# Substitutions in a minibinder against a Sesamum B3 domain-containing protein

A phenylalanine on a hydrophobic helix near the N-terminus was the most distinctive residue of the site on the target, a B3 domain-containing protein from Sesamum. The starting design was a helical minibinder of 85 residues.

Target sequence: MTTFPNRIFAVLASIFLPVAEDCWKMKKVLTLSDVDGSSKLLLAKVLVQKHILPHVMCNPEEGEGVEINVWDVDTASEHMLVLKFWTSSKCFVFVKNWANDFVRRDLEEKDQIGLRWDDENSCLEFTLLKKKRT

Starting binder sequence: SRLERALFMDRFRAALLPLAVDFLRTLAQGGRASAREFASLKRRVRRIRDRYARQADDETRPQVERQARLLSGLFDDGAERFARQ

Backbone model:
């Protein structure tokens, strides 16, 4: 079913269903390069291999990038990012819409984000865990 | 402590829950819902946000603000959807 009822459920579930703090299995404090307009988010290899790769059909280490649907819990919106592996630096990166869809929401260096896989909807979920401000 | 912050967030969510129920009830009325109902819901979430944000510590306040923003945005979506009927 399309949009409004699913959005209602997603927002209400994100607020009211008990979710342990540890359910955001991938956390990252954003670096300058993650927010400098280059439209890339670098992710630790071990975290991607543990929490994302088991859920995708293709291994980005061996080919082109893999499209991953990302649900932004904070804004109740759906996005598409491309997960790539950079062989020279041996890291995973999200590219394409990262800047347009996420950085433009006022993400800054030292903000902490959370990611987790949602098996029910076969997507990655995103939230802003902490702003850098005092 | 973690426990104190968890209990605080439980109280905040308990304060928000009646607004979510009233929102769903307003939507179930269909084209009879009024702009007043959604405006009232937005004022209520703002009051609750303000009360709990004042009491929240620095680690908790962003979550209070985030959840209030999400719920208020949902109320805006409801109001916009109803206005088109």
């Amino acid at each position: 079913m399309t949009t409004f009822p699913n959005r209602i459920f997603a927002v209400l579930a994100s607020i009211f269903l008990p979710v342990a703090e540890d359910c955001w299995k991938m956390k990252k404090v954003l670096t300058l390069s993650d927010v400098d307009g280059s439209s890339k988010l670098l992710l630790a290899k071990v975290l991607v291999q543990k929490h994302i790769l088991p859920h995708v059909m293709c291994n980005p280490e061996e080919g082109e990038g893999v499209e991953i649907n990302v649900w932004d819990v904070d804004t109740a919106s759906e996005h598409m990012l491309v997960l790539k592996f950079w062989t020279s630096s041996k890291c995973f990166v999200f590219v394409k819409n990262w800047a347009n869809d996420f950085v433009r929401r006022d993400l800054e260096e030292k903000d902490q984000i959370g990611l987790r896989w949602d098996d029910e909807n076969s997507c990655l979920e995103f939230t802003l865990l902490k702003k850098k401000r005092t | 402590s973690r426990l104190e912050r968890a209990l605080f967030m439980d109280r905040f969510r308990a304060a928000l829950l009646p607004l979510a129920v009233d929102f769903l009830r307003t939507l179930a009325q269909g084209g009879r819902a009024s702009a007043r109902e959604f405006a009232s819901l937005k004022r209520r979430v703002r009051r609750i946000r303000d009360r709990y944000a004042r009491q929240a510590d620095d680690e908790t306040r962003p979550q209070v603000e985030r959840q209030a923003r999400l719920l208020s945005g949902l109320f805006d979506d409801g109001a916009e959807r109803f206005a088109r009927q």

All structures and outcomes described here were computed predictions, and none was verified by experiment.

Binder helix 1 surrounded that phenylalanine, target F16, with R13, L16, L17 and A20, while its F23, L24 and L27 met target I8, L12 and F4, respectively. On binder helix 3, Q67 and L71 lay against target I15, L74 against target I8, V11 and L12, and R81 against target F4. Binder R66 and L70 reached the target loop containing D74 and T75. Each mutant was built from, and compared with, the best design so far, termed the template. All substitutions were in the binder.

## R13→I and Q67→N

Under R13→I and Q67→N, the predicted affinity did not move appreciably, and the template was kept. The shorter side chains still met target F16 and I15, respectively, although binder L70 lost contact with target D74. The individual effects could not be separated.

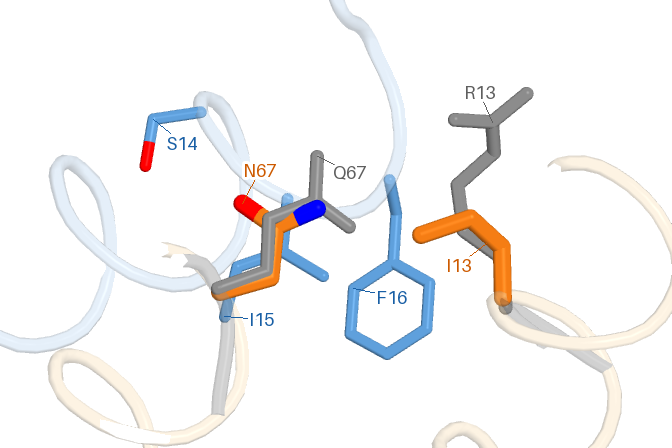
R13→I and Q67→N near target S14, I15 and F16, with the old binder laid onto the new pose (old side chains gray, new orange, target residues blue). The close-ups each come from a single predicted structure, whose polar contacts are dashed; a bond that most other predictions lack is treated as absent in the text.

## L16→F and L71→I

With L16→F and L71→I in place, the binder was predicted to underperform the template. The leucines had rested against target F16 and I15, respectively, and the mutant could not be placed reliably. Both replacements were hydrophobic, suggesting a problem of shape at one or both positions.

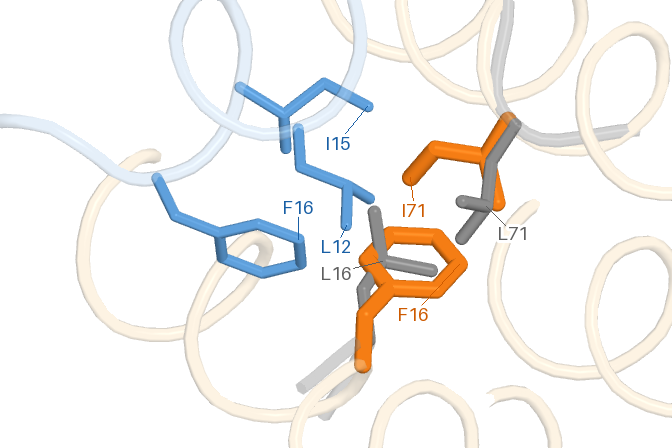
L16→F and L71→I near target L12, I15 and F16, with the mutant laid onto the earlier pose.

## E59→D

The E59→D mutant was compared with the template, and its predicted binding was judged equivalent. Neither acidic side chain at this helix 3 position made steady contact with the target, and glutamate stayed.

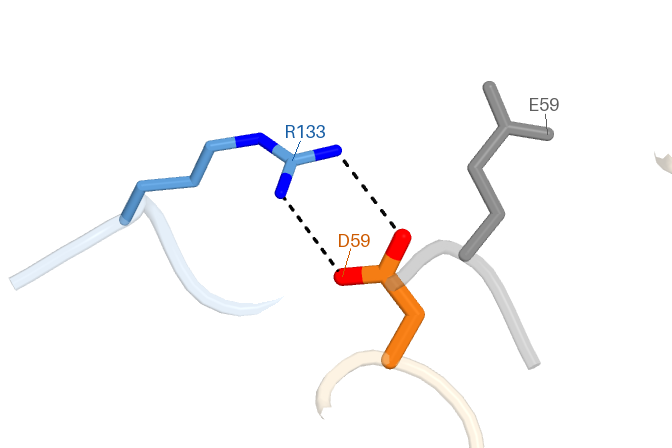
E59→D, shown with target R133.

## A6→E

For A6→E, the computed comparison with the template returned a tie. Neither residue at this helix 1 position engaged the target steadily. Binder L70 gained a contact with target I15, but the substitution was not retained.

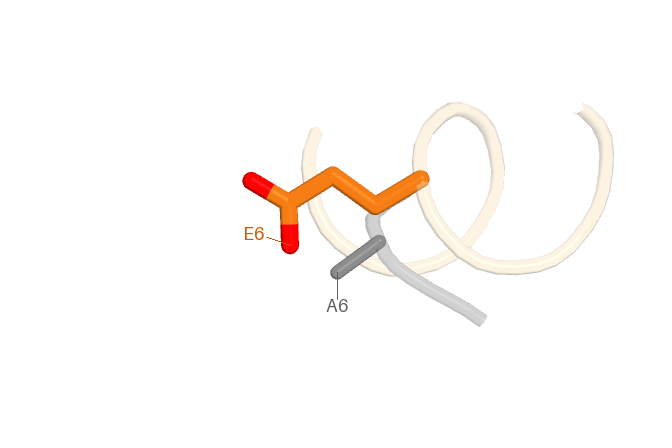
A6→E, with no target residue close enough to be drawn.

## P62→W

When P62→W was introduced, predicted binding improved, and the mutant became the template. Proline had made no steady contact from helix 3, whereas tryptophan lay against target L128 and K131. The broad indole probably extended the buried surface, and removing proline may also have steadied the helix.

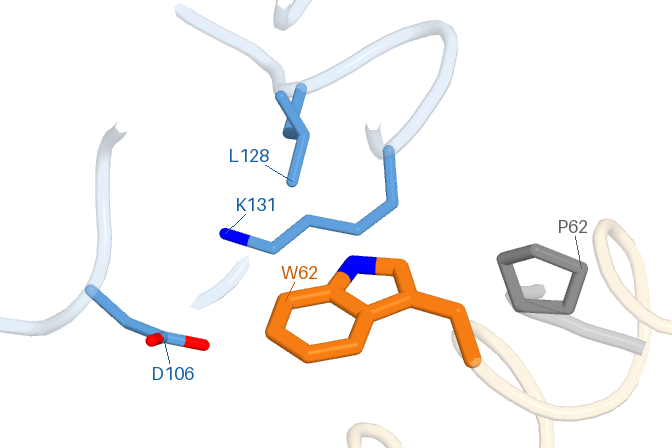
P62→W, shown with target D106, L128 and K131.

## R13→V

Under R13→V, the predicted affinity moved downward. In the new template, binder R13 hydrogen-bonded to the backbone of target I15 and lay along target F16 and P18. The mutant had no dependable binding mode, plausibly because valine lacked both the reach and the side-chain donor.

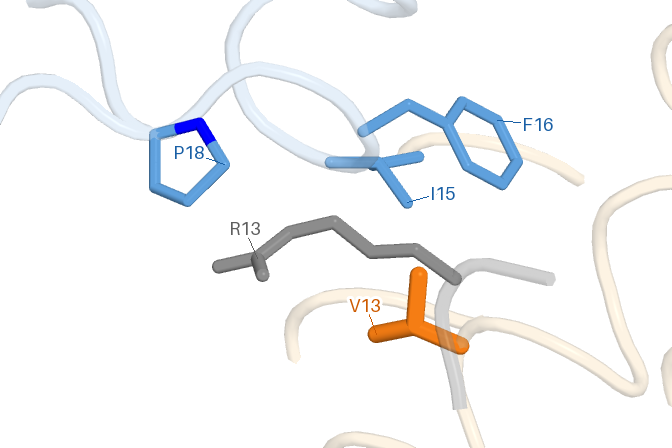
R13→V beside target I15, F16 and P18.

## R13→M and D58→Q

With R13→M and D58→Q in place, the modelled binder underperformed the template, and its position on the target was uncertain. Binder D58, on helix 3, had only grazed target T134. Methionine's inability to replace the arginine hydrogen bond was the likelier cause, although neither substitution was isolated.

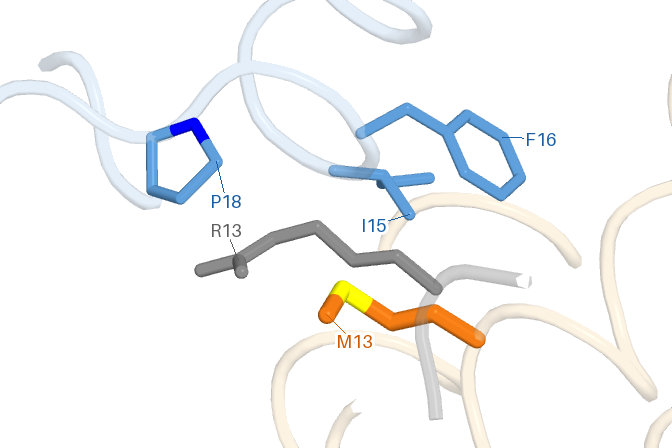
R13→M beside target I15, F16 and P18.

## L71→Y

The L71→Y mutant was assessed against the template, and its predicted binding was far worse. Leucine had sat against target I15, and no reliable complex emerged with tyrosine. Together with the earlier mutant containing L71→I, this suggested a space fitted to leucine, with little room for a large ring bearing a hydroxyl.

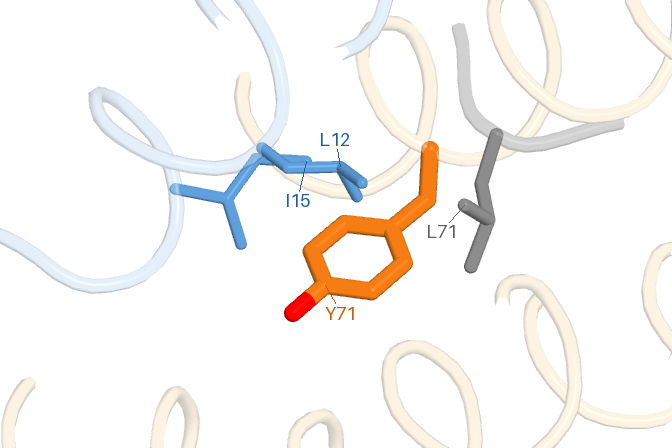
L71→Y beside target L12 and I15.

## L70→P

For L70→P, computed binding came out worse than the template's. Leucine had bridged target I15 and T75, and the mutant's placement was unresolved. Proline probably removed that bridge and, lacking a backbone amide hydrogen, distorted helix 3.

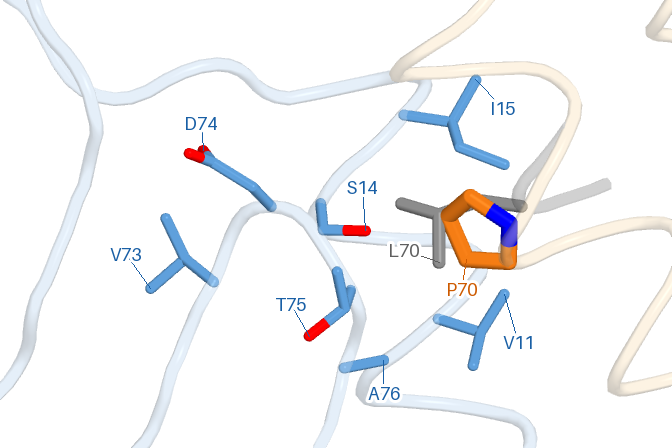
L70→P, shown with target V11, S14, I15 and V73 through A76.

## Q67→N

When Q67→N was introduced alone, predicted binding improved greatly, and the substitution joined W62 in the template. Asparagine kept the contact with target I15, while neighbouring binder R66 gained hydrogen bonds to target S14 and the backbone of target V73. The shorter amide may have let helix 3 settle closer. In the first mutant, any such benefit may have been offset by R13→I or have required W62.

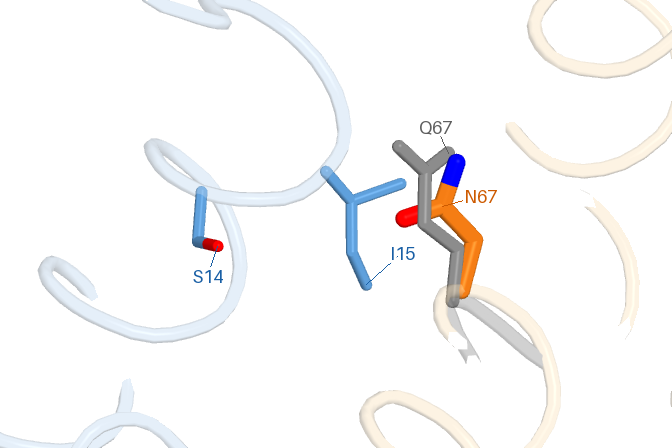
Q67→N beside target S14 and I15.

## F23→R

Under F23→R, the predicted affinity stayed about level, and phenylalanine was kept. Its ring had rested on target I8, whereas arginine only brushed target F4 and I8. Binder L24, L27 and L70 gained contacts with target L12, I8 and V11, respectively. These perhaps balanced the loss of the salt bridge from binder D77 to target R7 and of the contact from binder R81 to target F4.

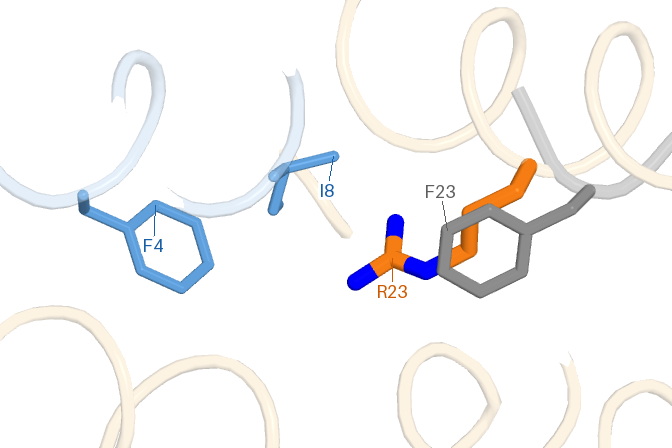
F23→R beside target F4 and I8.

## D77→E

With D77→E in place, the binder was predicted to match the template, which remained unchanged. Both acids on helix 3 touched target F4 and formed a salt bridge with target R7. Glutamate also lay along that arginine, but its extra length brought no evident benefit.

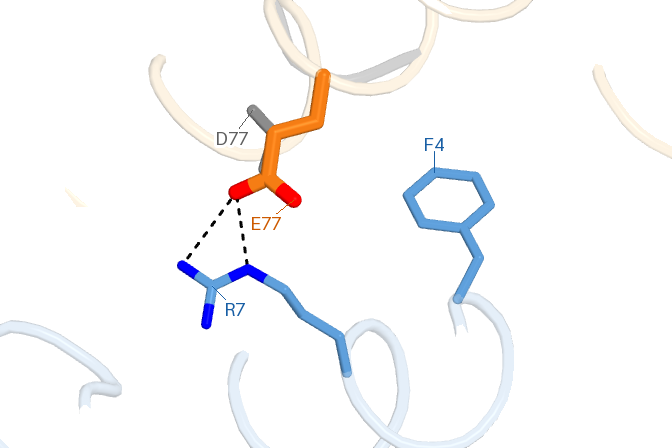
D77→E beside target F4 and R7.

## L17→A

The L17→A mutant was weighed against the template, and its modelled binding was equivalent. Alanine still reached target F16 from helix 1, suggesting that the outer atoms of leucine contributed little here. The template retained leucine.

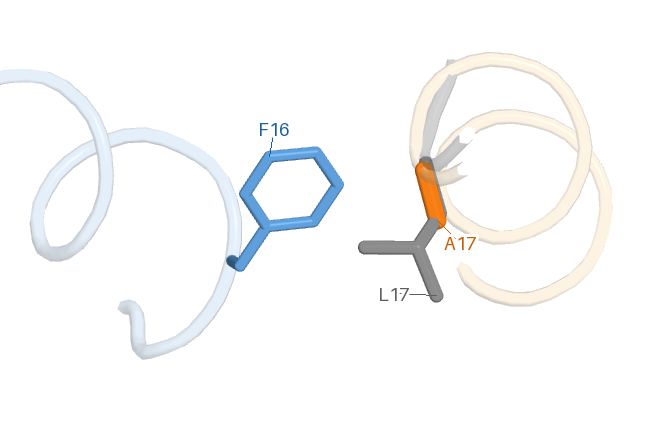
L17→A beside target F16.

## R66→N

For R66→N, the prediction was weaker binding than the template's. Arginine had lain against target D74, formed a salt bridge with it, and hydrogen-bonded to target S14 and the V73 backbone. Asparagine offered only a hydrogen bond to the target D74 backbone. Linking the target's helix and loop apparently required arginine's length and charge.

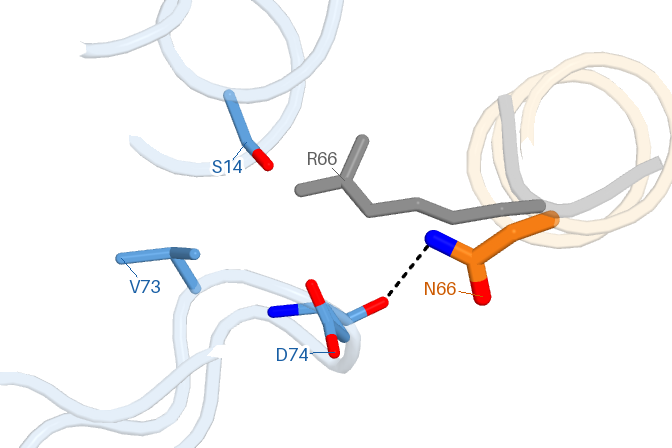
R66→N, shown with target S14, V73 and D74.

## E59→D and R81→Y

When E59→D and R81→Y were introduced, predicted binding improved, and both were carried forward. Binder E59 had by now come into glancing contact with target L129, K130 and R133, and aspartate formed a salt bridge with that arginine. Farther along helix 3, tyrosine replaced arginine against target F4, plausibly a better partner for an aromatic ring. E59→D alone had been neutral, but on an earlier template without W62, so neither substitution could be given sole credit.

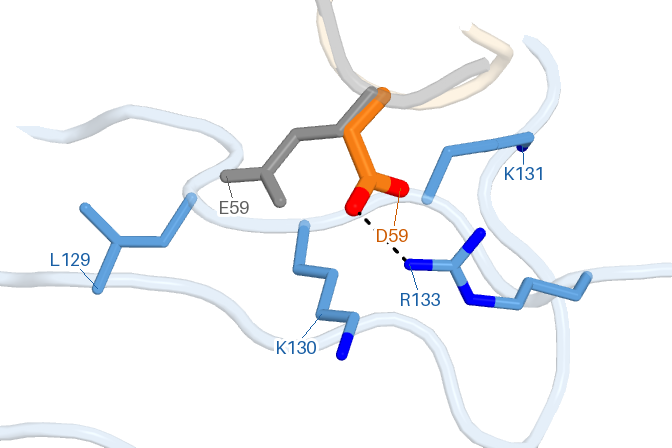
E59→D, shown with target L129, K130, K131 and R133.

## F23→E

Under F23→E, the predicted affinity fell. Glutamate lost the contact with target I8 and only skimmed target F4, although binder L27 gained contact with target I8 and binder D77 with target F4. Since arginine had been tolerated, the ring itself seemed dispensable. A shorter, acidic side chain was perhaps harder to accommodate beside this hydrophobic surface.

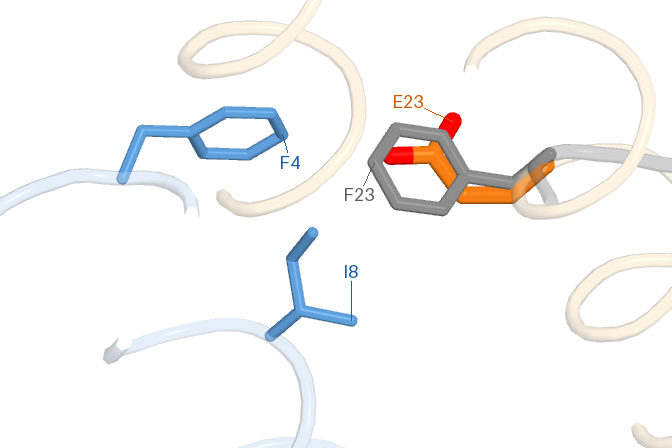
F23→E beside target F4 and I8.

## N67→L

With N67→L in place, the binder was predicted to underperform the template by a wide margin. Leucine still met target I15, but binder R66 lost its hydrogen bonds to target S14 and the V73 backbone. Glutamine had not supported those bonds either, suggesting that the position needed a side chain that was both short and polar.

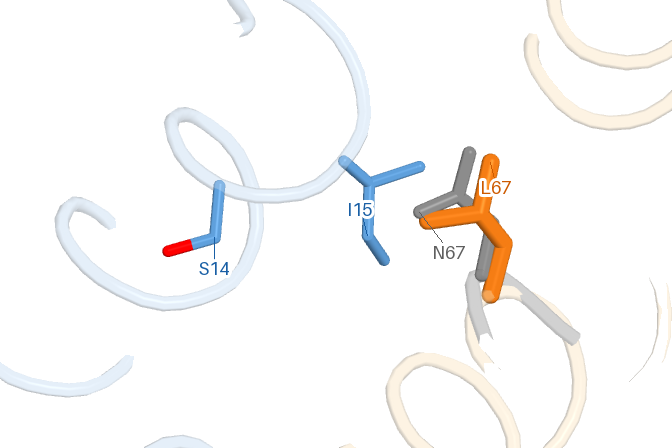
N67→L beside target S14 and I15.

## D59→Q

The D59→Q mutant was compared with the template, and its predicted binding was better, so it became the new template. Glutamine gave up the salt bridge with target R133, lay against target K130 and K131, and hydrogen-bonded to the K131 backbone. Its amide could donate a hydrogen bond, unlike either carboxylate, which may have mattered more than charge pairing with this basic segment. Binder R66 also gained a hydrogen bond to the target S14 backbone.

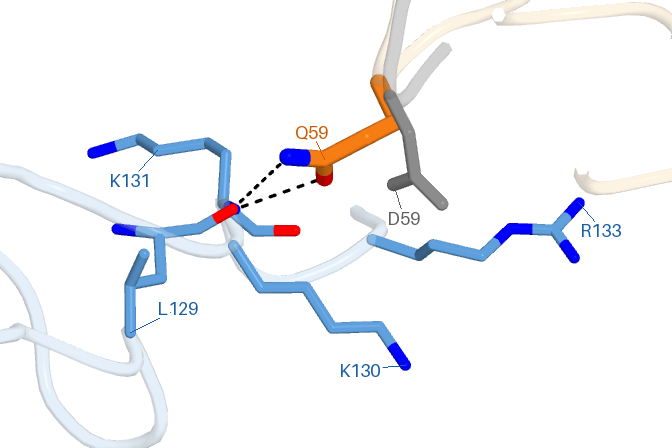
D59→Q, shown with target L129, K130, K131 and R133.

## L70→A

For L70→A, computed binding was far worse than the template's. Leucine had nestled among target I15, D74, T75 and A76, whereas alanine scarcely reached target V11 and I15. Binder R66 also lost its hydrogen bonds to target S14 and V73. Because alanine favors helices, the result pointed to lost side-chain bulk, which may also have contributed to the outcome with proline.

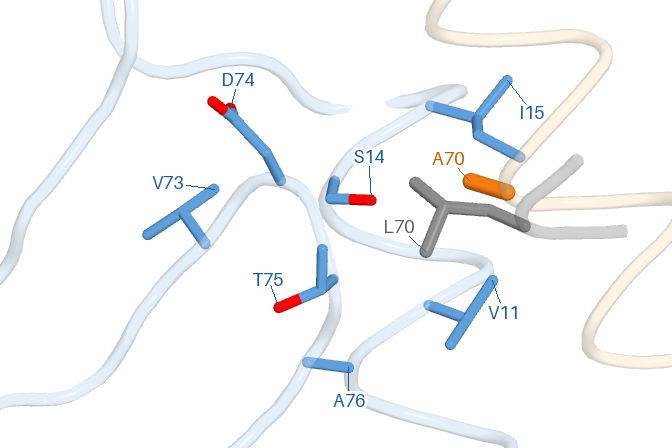
L70→A, shown with target V11, S14, I15 and V73 through A76.

## The design carrying E59→Q, P62→W, Q67→N and R81→Y

The best design overall was the template produced by D59→Q. It was predicted to bind far better than the starting design, and its interface was modelled with confidence. That interface also included a salt bridge between binder R2 and target E21.

Final binder sequence: SRLERALFMDRFRAALLPLAVDFLRTLAQGGRASAREFASLKRRVRRIRDRYARQADDQTRWQVERNARLLSGLFDDGAEYFARQ

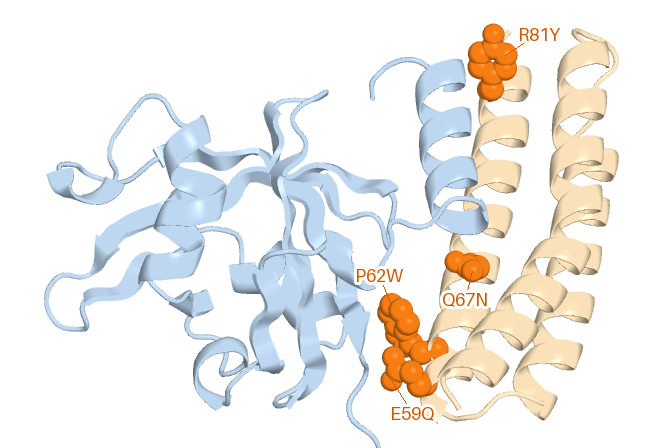
The whole final complex, with the target pale blue, the binder pale orange and the side chains that differ from the start as orange spheres.

## What the predictions favored against this target

The predictions favored a hydrophobic face fitted to the target's N-terminal helix. Binder L70 and L71 appeared central around target I15, with L70 also reaching the adjacent target loop. Binder L16, L17 and A20 covered target F16, although alanine sufficed at position 17. Binder L74 and L27, never varied, continued this face along with F23 and Y81.

Among polar residues, the predictions favored arginine at binder position 13, to reach the target I15 backbone, and at 66, to link target S14, V73 and D74, with asparagine beside it at 67. Either acid at binder position 77 suited target R7. Toward the target's C-terminus, the preferred binder residues were tryptophan at 62 and glutamine at 59.

The predictions argued against replacing the arginines at binder positions 13 and 66, and against leucine at 67, alanine or proline at 70, tyrosine at 71 and glutamate at 23. Pairing L16→F with L71→I was also disfavored, suggesting that this surface called for matching shape as well as hydrophobicity.